# Mutating a minibinder against a hemerythrin-like protein

The target was a hemerythrin-like domain-containing protein from Pseudomonadota.

Target sequence: MISIRDVMTTDHKRCDALYAQAELYVSNNDWENAQIFANDFIESLLSHFTHEEEILFPAFEDATGMRHGPTEMMRHEHEQMRALVSELDIALKEKNRDRYIGLSETLLIYMQQHNMKEEQMLYPMIDTDCADRAEELTKDIISKTNHAA

Starting binder sequence: DELERRAEEFIRRAREAGERGDEAGIHELYEEFRRVFFELLRNGRADRREIQALINRVAREIFMRLIRLYRR

Here is the predicted structure of the unmutated complex.
């Protein structure tokens, strides 16, 4: 039985791996590989946010009635990170190594505290409060993640 | 130091707002925390590892206090 926490934590790790690979190639001025892996990272992270906003958060909000609680805070953080990702994409297109590295270091701090709250607190709550839908929700997310890959 | 003092103040205020059941106060505190610490992260020259650790501690406390209001 795969939990929502397990599926989403695995996706966090996938995004983390792409982040690290992209940063390595940018650091080495390997722009051909940097553009491949950074674009893949950006697409993966933005898809991760979209799946939460369109599938998980609504299911939790419907099950609990909490529409202005933890999921609202997470949506606000997604918007902050989307803004950083937009700046990161510009730095990538300009092949601006130092700007990309500074932005990616900032984004990592946003991601780590965001992911910690989800993995330790929010995802377990969703597994509990949406237990009757967990299989449906995880299958939907896995399907959409594989299509985006 | 001053960043650590600010972080401990946010944590104390989060605990107090939670004990009062002050949901609006927790949201206002989160907005203030976000403005202070994430702006410093983006524009400051402070040690990023120190800021990261402080952000993690404060963000966790504020989020936990919000969740506790909804769980009673």
């Amino acid at each position: 039985m795969i939990s929502i926490r397990d599926v989403m934590t695995t996706d966090h790790k996938r995004c983390d791996a792409l982040y690290a690979q992209a940063e390595l190639y940018v650091s080495n001025n390997d722009w051909e590989n940097a553009q491949i892996f950074a674009n893949d990272f950006i697409e993966s992270l933005l898809s991760h946010f979209t799946h939460e906003e369109e599938i998980l958060f609504p299911a939790f909000e419907d099950a609990t009635g909490m529409r202005h609680g933890p999921t609202e805070m997470m949506r606000h953080e997604h918007e902050q990170m989307r803004a950083l990702v937009s700046e990161l994409d510009i730095a990538l297109k300009e092949k601006n190594r130092d700007r990309y590295i500074g932005l990616s270091e900032t984004l990592l701090i946003y991601m780590q505290q965001h992911n910690m709250k989800e993995e330790q607190m929010l995802y377990p709550m969703i597994d509990t409060d949406c237990a009757d839908r967990a299989e449906e929700l995880t299958k939907d997310i896995i399907s959409k993640t594989n299509h985006a890959a | 130091d001053e960043l650590e003092r600010r972080a401990e103040e946010f944590i104390r205020r989060a605990r107090e707002a939670g004990e009062r059941g002050d949901e609006a106060g927790i949201h206002e505190l989160y907005e203030e925390f976000r403005r202070v610490f994430f702006e410093l992260l983006r524009n400051g020259r402070a040690d990023r590892r120190e800021i990261q650790a402080l952000i993690n501690r404060v963000a966790r406390e504020i989020f936990m206090r919000l969740i506790r209001l909804y769980r009673r």

Every structure and outcome here was computed, reflecting a model's picture of the interface rather than a laboratory measurement.

## Round 1: Leu for His27 and Phe38

Leucine in place of both His27 and Phe38, on the binder's second helix, was predicted to be strongly deleterious. His27 had hydrogen-bonded to the backbone of target His68; leucine, lacking a polar group, only rested against target His68 and Met73. Leu38 kept the phenylalanine's contact with target Tyr110 but lost Gln113. Either loss could have mattered, and the starting sequence remained the parent.

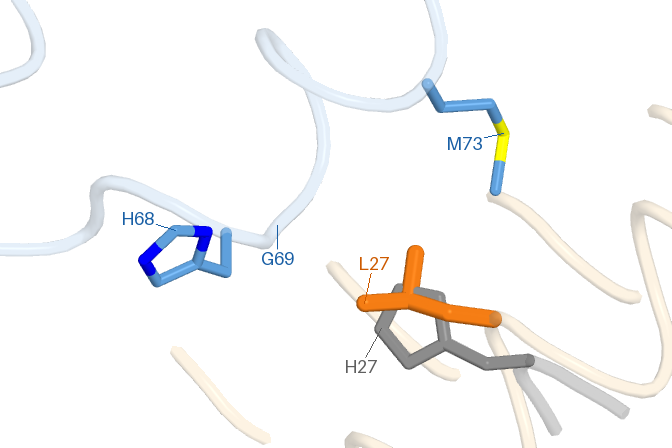
Leucine in place of His27 near target His68, Gly69 and Met73, with the old side chain gray, the new one orange and target residues blue. In every panel, a dashed line is a polar contact in that particular model; the text counts only contacts that most of the models share.

## Round 2: Phe for Tyr30, His for Arg42

Phenylalanine in place of Tyr30 and histidine in place of Arg42 were together predicted to be highly deleterious. Phe30 still lay against target Met73 and Glu77, but had no hydroxyl to hydrogen-bond to Glu77. His42 lost arginine's salt bridge to target Glu87 and found no stable partner. The two effects could not be separated, and both mutations were dropped.

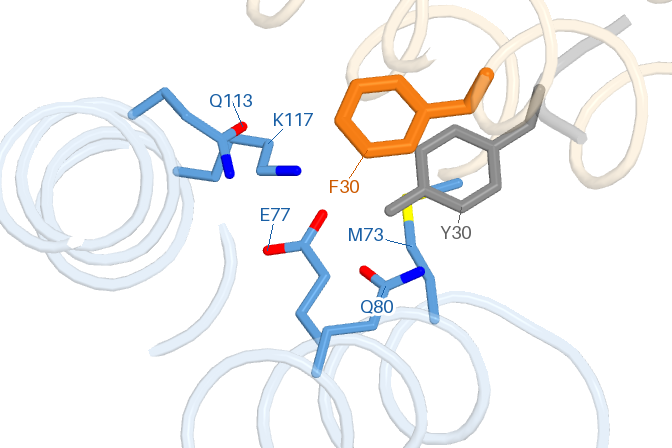
Phenylalanine in place of Tyr30, with target Met73 and Glu77.

## Round 3: Ser for Leu41, Glu for Ala59

With serine in place of Leu41 and glutamate in place of Ala59, the prediction was strongly deleterious. Leu41 had packed against target Thr106 and Ile109, which the small serine only grazed. On the binder's third helix, Glu59 gained a salt bridge to target Lys117 but sat near the like charge of Glu77. Lost packing or repulsion may have outweighed the bridge. The parent sequence stood.

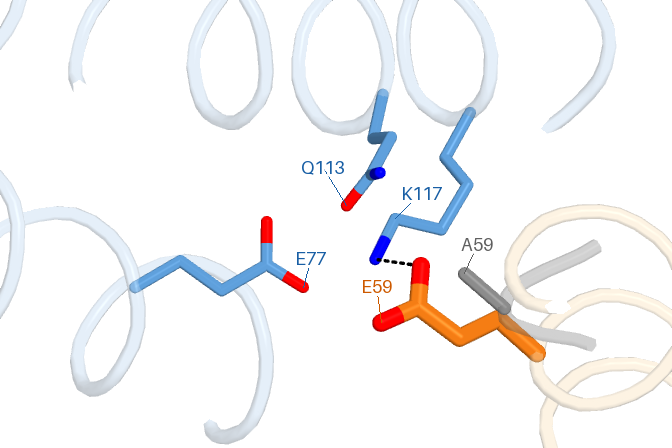
Glutamate in place of Ala59, with target Glu77, Gln113 and Lys117.

## Round 4: Arg for Gln52

Arginine in place of Gln52 was predicted to be neutral. It kept the contact with target Ile109 but lost the hydrogen bond to Gln112, suggesting that this bond contributed little. The mutation was not retained.

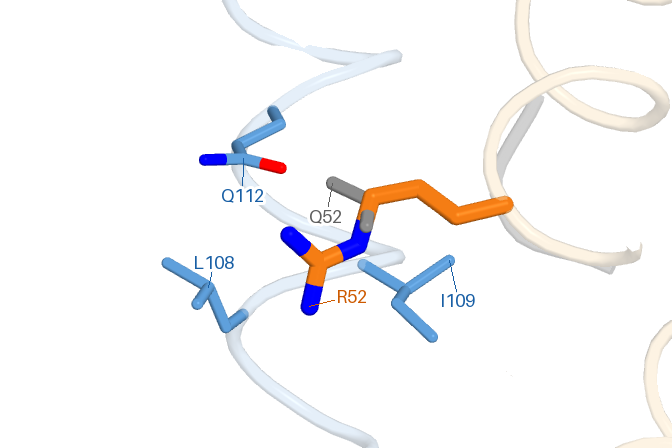
Arginine in place of Gln52, with target Leu108, Ile109 and Gln112.

## Round 5: Pro for Arg48, Lys for Arg71

Proline in place of Arg48, with lysine in place of Arg71, also gave a neutral prediction. Pro48 gave up a salt bridge to target Glu105 and a hydrogen bond to Thr106. Lys71 lost packing with target Met125 and a salt bridge to Asp129. These links, at opposite ends of the binder's third helix, thus seemed dispensable. The parent sequence was kept.

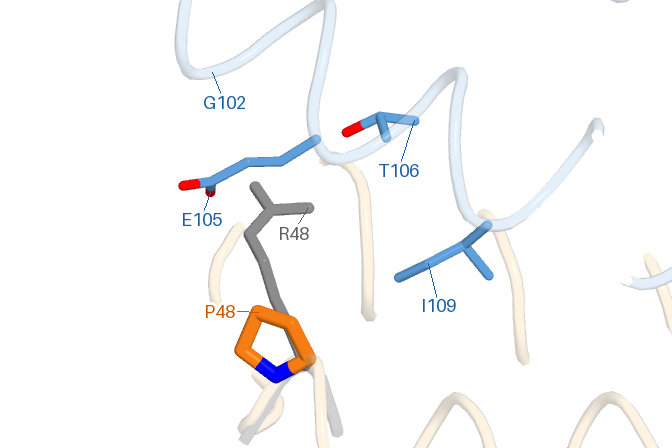
Proline in place of Arg48, with target Glu105, Thr106 and Ile109.

## Round 6: Ile for Phe38 and Leu41, Val for Arg60, Met for Arg71

Isoleucine in place of Phe38 and Leu41, valine in place of Arg60 and methionine in place of Arg71 were predicted to be severely deleterious. No reliable complex emerged, so the new contacts were unknown. Phe38 and Leu41 had covered target Thr106, Ile109, Tyr110 and Gln113, while the arginines reached Met116, Met125 and Asp129. Beta-branched isoleucine and valine may have suited these helical sites poorly. All four were discarded.

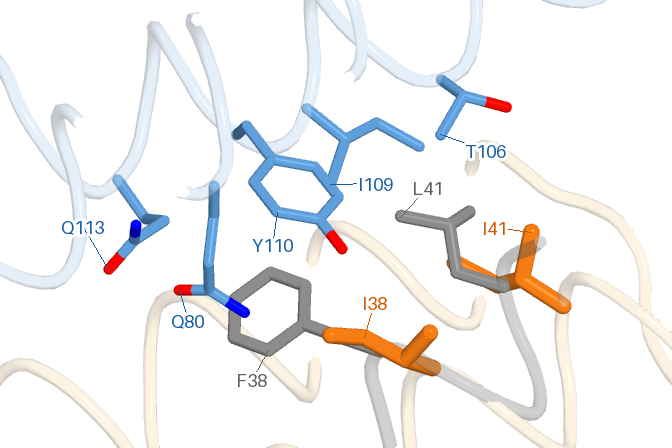
Isoleucine in place of Phe38 and Leu41, laid onto the parent's pose near target Thr106, Ile109 and Tyr110.

## Round 7: Ile for Gln52, Leu for Tyr70

A strongly deleterious prediction followed from isoleucine in place of Gln52 and leucine in place of Tyr70. Gln52 had engaged target Ile109 and Gln112, and Tyr70 the target's loop residues Met66 and Gly69. The variant could not be placed with confidence, leaving the cause unexplained, and it was set aside.

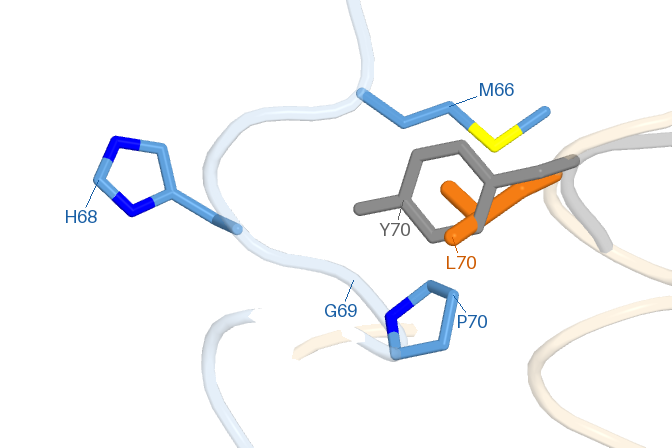
Leucine in place of Tyr70, with target Met66, Gly69 and Pro70.

## Round 8: Ser for Ala59

Serine in place of Ala59 was predicted to be beneficial. Alanine had only brushed target Gln113 and Lys117, whereas serine hydrogen-bonded to both and packed against Lys117. A small hydroxyl apparently suited this polar spot without bringing a negative charge near target Glu77. This variant became the parent sequence.

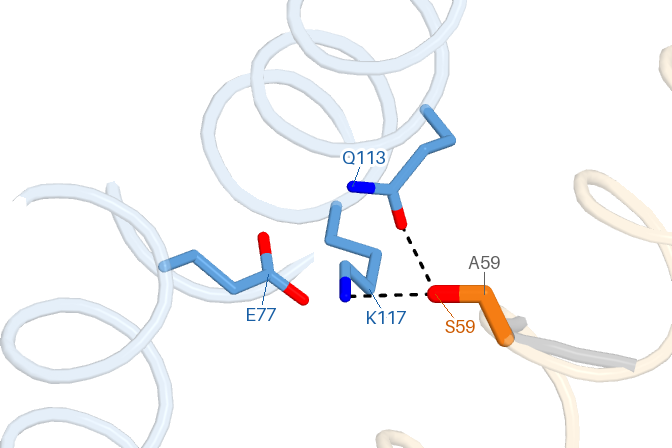
Serine in place of Ala59, with target Glu77, Gln113 and Lys117.

## Round 9: Met for Arg34, Gln for Phe63

Methionine in place of Arg34 and glutamine in place of Phe63 were predicted to be highly deleterious, yielding no dependable complex. Arg34 had touched target Gln80. Phe63 had nestled among target Pro70, Met73, Met74, Lys117, Met121 and Leu122. A polar amide in that largely hydrophobic pocket was the likelier cause, though it was not tested alone. Neither mutation was kept.

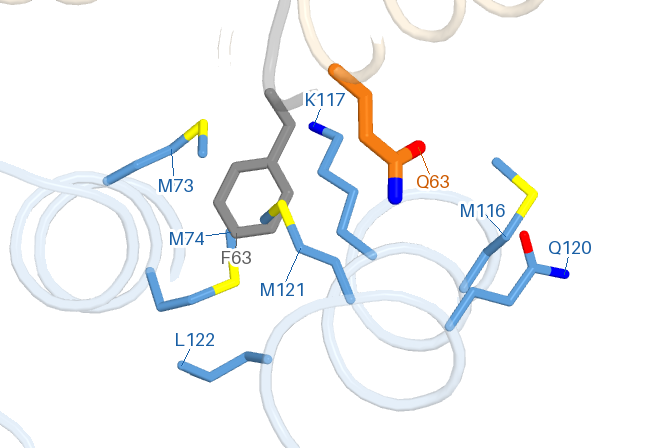
Glutamine in place of Phe63, with target Met73, Met74, Lys117, Met121 and Leu122.

## Round 10: Lys for Leu66

For lysine in place of the binder's Leu66, the prediction was deleterious. Lysine kept leucine's contacts with target Gly69 and Met73 but lost Pro70. It hydrogen-bonded to the backbone of target His68, while binder His27 lost its own bond there. Lysine may therefore have displaced a useful partner while adding charge to a nonpolar patch. Leu66 stayed.

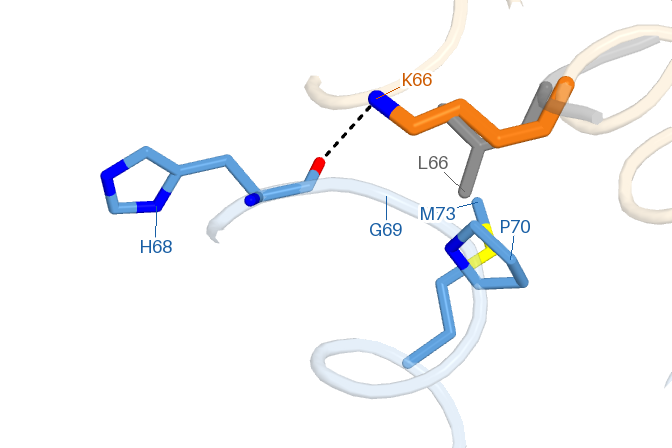
Lysine in place of Leu66, with target His68, Gly69, Pro70 and Met73.

## Round 11: Asp for Tyr30, Ile for Asn56

Aspartate in place of Tyr30 and isoleucine in place of Asn56 were jointly predicted to be beneficial. Asp30 still touched target Met73, but traded the hydrogen bond to Glu77 for a like-charge approach. Binder Arg34 now formed a salt bridge with that glutamate, perhaps compensating. Ile56 packed against target Gln112 and Gln113, where asparagine had made little contact. Neither could be credited alone, and both entered the parent sequence.

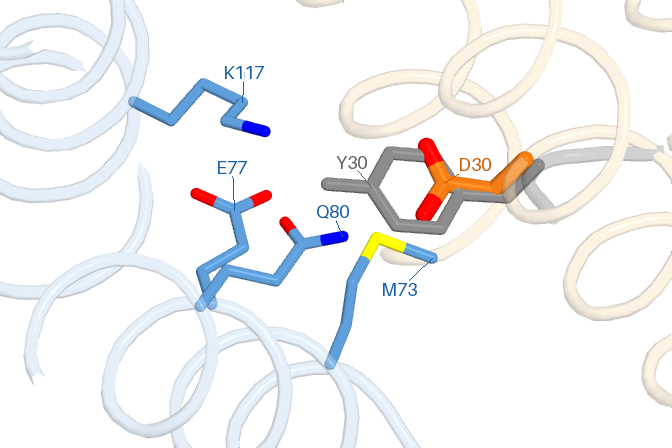
Aspartate in place of Tyr30, with target Met73, Glu77 and Lys117.

## Round 12: Asp for Ala24, Arg for Met64

Aspartate in place of Ala24 and arginine in place of Met64 came out neutral in the prediction. Binder position 24 had no lasting target contact with either residue, and position 64 only skimmed target Met121. Both probably lay too far out to matter, and the parent sequence was unchanged.

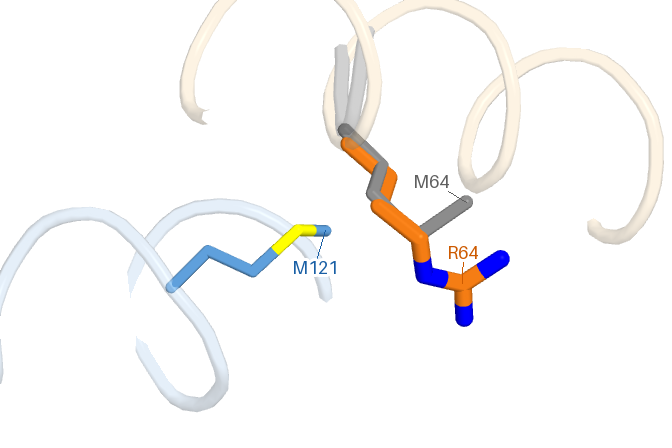
Arginine in place of Met64, with target Met121.

## Round 13: Ala for Arg34, Gln for Arg48, His for Ser59, Asn for Arg60

Alanine in place of Arg34, glutamine in place of Arg48, histidine in place of Ser59 and asparagine in place of Arg60 were predicted to be severely deleterious. No trustworthy pose was found. Arg48 had been marginal, but Arg34 had bonded to target Glu77 and Gln80, Ser59 to Gln113 and Lys117, and Arg60 to Gln120. Removing these polar partners together, or crowding position 59, might explain the result. The set was dropped.

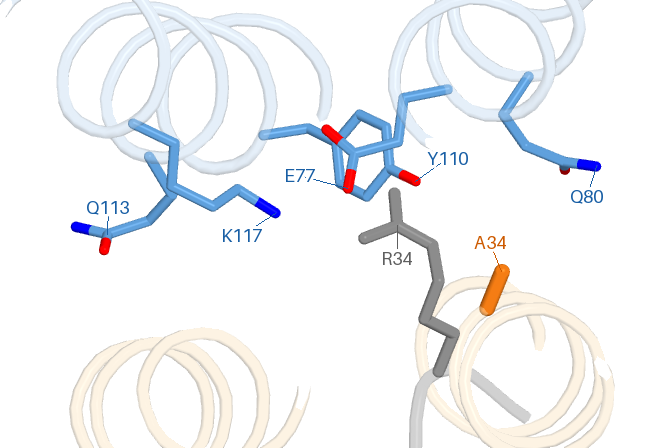
Alanine in place of Arg34, with target Glu77, Gln80 and Lys117.

## Round 14: Tyr for Arg57

The predicted effect of tyrosine in place of Arg57 was neutral. Neither residue held a target contact, although neighboring binder Ile56 lost its packing with target Gln112 and Gln113 at no evident cost. Arg57 was retained.

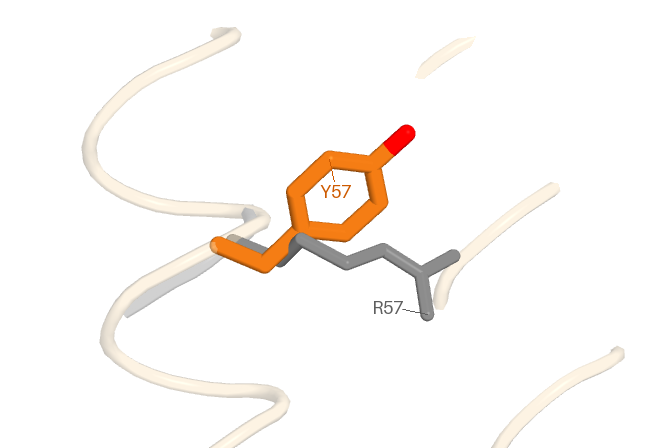
Tyrosine in place of Arg57, with no target residue close enough to draw.

## Round 15: Ile for Glu23, His for Arg34, Arg for Gln52, Ala for Tyr70

Isoleucine in place of Glu23, histidine in place of Arg34, arginine in place of Gln52 and alanine in place of Tyr70 were predicted to be beneficial. Ile23 packed against target His68, which glutamate had scarcely reached. His34 gave up arginine's salt bridge to target Glu77 and its approach to the like-charged Lys117. It instead hydrogen-bonded to Glu77 and Gln113 and lay against Tyr110, plausibly a better match for this mixed polar and aromatic surface.

Arg52 preserved the contacts with target Ile109 and Gln112, while Ala70 kept target Met66 but lost Gly69 and Pro70. Arg52 had been neutral alone in an earlier parent, so the gain perhaps arose elsewhere. All four passed into the parent sequence.

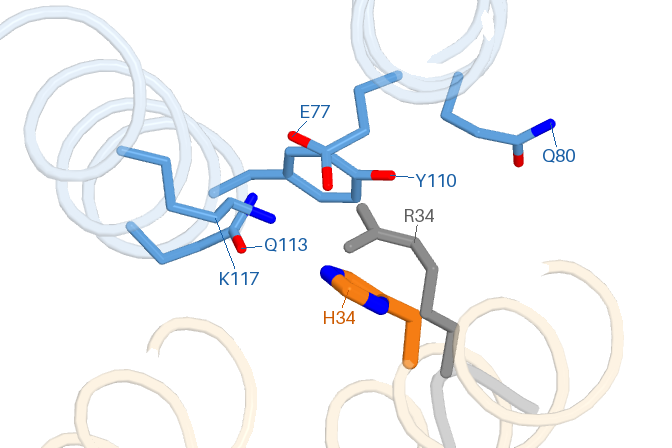
Histidine in place of Arg34, with target Glu77, Tyr110, Gln113 and Lys117.

## Round 16: Ser for Glu31, Glu for Arg71

Serine in place of Glu31 and glutamate in place of Arg71 were predicted to be neutral. Ser31 exchanged packing against target His76 for a hydrogen bond to it. Position 71 touched target Met66 with either charge, again suggesting a tolerant helix end. Neither mutation was adopted.

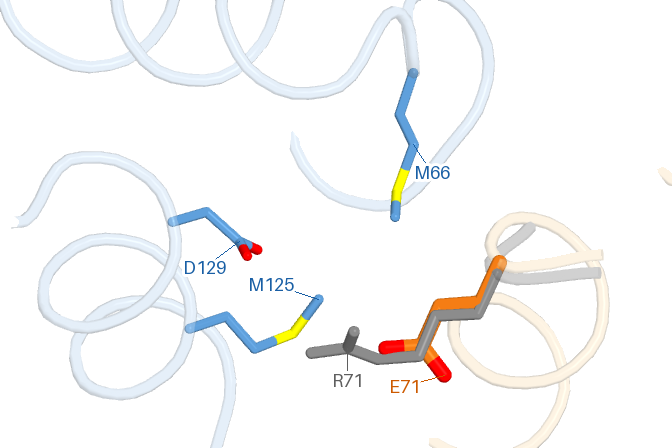
Glutamate in place of Arg71, with target Met66, Met125 and Asp129.

## Round 17: Asn for Phe38 and Arg60, Gln for Arg52 and Ile56

Asparagine in place of Phe38 and Arg60, with glutamine in place of Arg52 and Ile56, gave a deleterious prediction. Asn38 hydrogen-bonded to target Tyr110 but lost the ring's packing with Thr106 and Ile109. Gln52 matched arginine's contacts, Gln56 shifted from target Gln112 and Gln113 to Met116, and Asn60 left Met116 and Gln120 for Met121. Binder His34 also lost Tyr110 contact and its bond to Gln113. Thinner hydrophobic packing was a plausible cause, and the parent sequence stood.

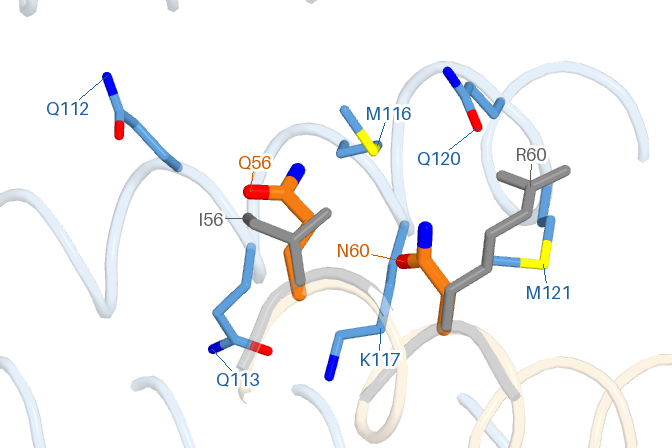
Asparagine in place of Arg60 and glutamine in place of Ile56, with target Gln112, Gln113, Met116, Gln120 and Met121.

## Round 18: Gln for Asp30 and His34, Ala for Glu31, Gly for Arg60

Glutamine in place of Asp30 and His34, alanine in place of Glu31 and glycine in place of Arg60 were predicted to be neutral overall. Gln30 replaced the like-charge approach to target Glu77 with a hydrogen bond, and Gln34 bonded to Glu77 and Tyr110. Ala31 largely let go of target His76, as Gly60 did of Met116 and Gln120. Gains and losses may have cancelled, and none was carried forward.

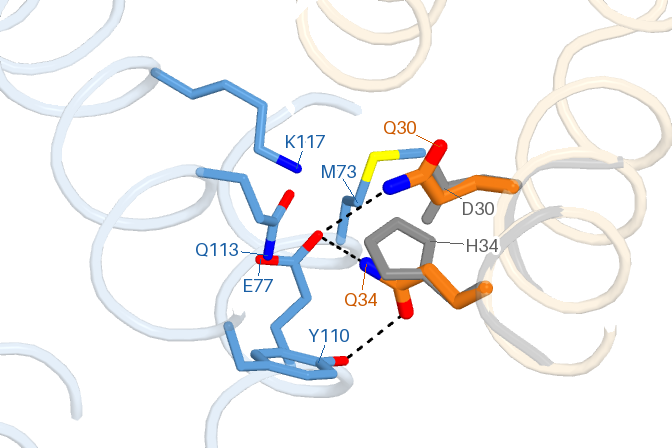
Glutamine in place of His34 and Asp30, with target Met73, Glu77, Tyr110 and Gln113.

## Round 19: Asp for Glu31, Tyr for His34, Lys for Leu41, Glu for Leu66

Aspartate in place of Glu31, tyrosine in place of His34, lysine in place of Leu41 and glutamate in place of Leu66 were predicted to be strongly deleterious. Asp31 added a hydrogen bond to target His76, and Tyr34 packed more broadly but no longer bonded to Gln113. Lys41 set a charge beside target Ile109, as Glu66 did beside Pro70 and Met73. Binder Ile23 and His27 lost their respective packing and hydrogen bond at target His68. Charges on nonpolar patches may have been responsible, and the variant was discarded.

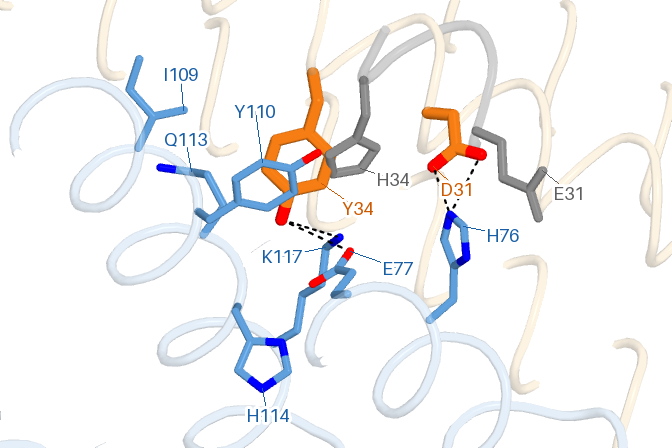
Tyrosine in place of His34 and aspartate in place of Glu31, with target His76, Glu77, Tyr110 and Gln113.

## The final design

The best design came from round 15, carrying Ile23, Asp30, His34, Arg52, Ile56, Ser59 and Ala70. It was predicted to be far better than the start, with a confidently modelled interface.

Final binder sequence: DELERRAEEFIRRAREAGERGDIAGIHELDEEFHRVFFELLRNGRADRREIRALIIRVSREIFMRLIRLARR

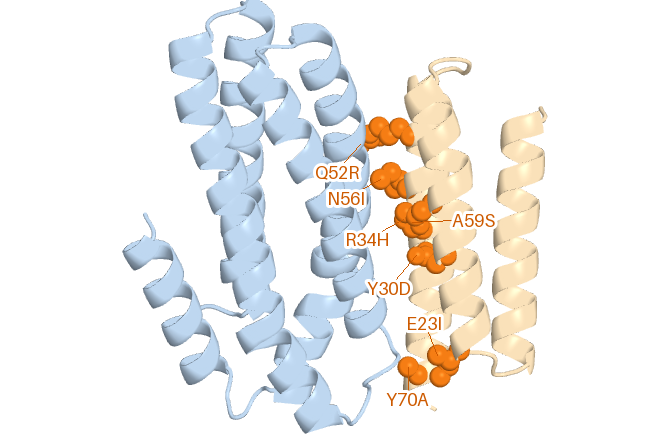
The final complex, with the target pale blue, the binder pale orange and side chains that differ from the start as orange spheres.

## What the predictions favored

The predictions favored hydrophobic side chains on two target patches. Binder Phe63, flanked by Leu66 and Ile67, covered the methionine-rich surface around target Pro70, Met73 and Met121. Binder Phe38, Leu41 and Ile55 covered the region around target Ile109 and Tyr110.

Between these patches, the favored binder residues were polar: a small hydroxyl at 59 facing target Gln113 and Lys117, and a hydrogen-bonding histidine or glutamine at 34 facing Glu77. At the target's loop, binder His27 bonded to the His68 backbone, and each variant modelled without that bond fared worse. Ile23 and Ile56 added packing, though neither was tested alone. Binder positions 24, 31, 48, 57, 64 and 71 appeared tolerant, and salt bridges at the rim seemed to offer little.

The predictions argued against charge at binder positions 41 and 66, replacing the rings at 38 and 63, and large or acidic residues at 59. Of these, only lysine at 66 was tested by itself, so the other cautions were inferred from combined mutations.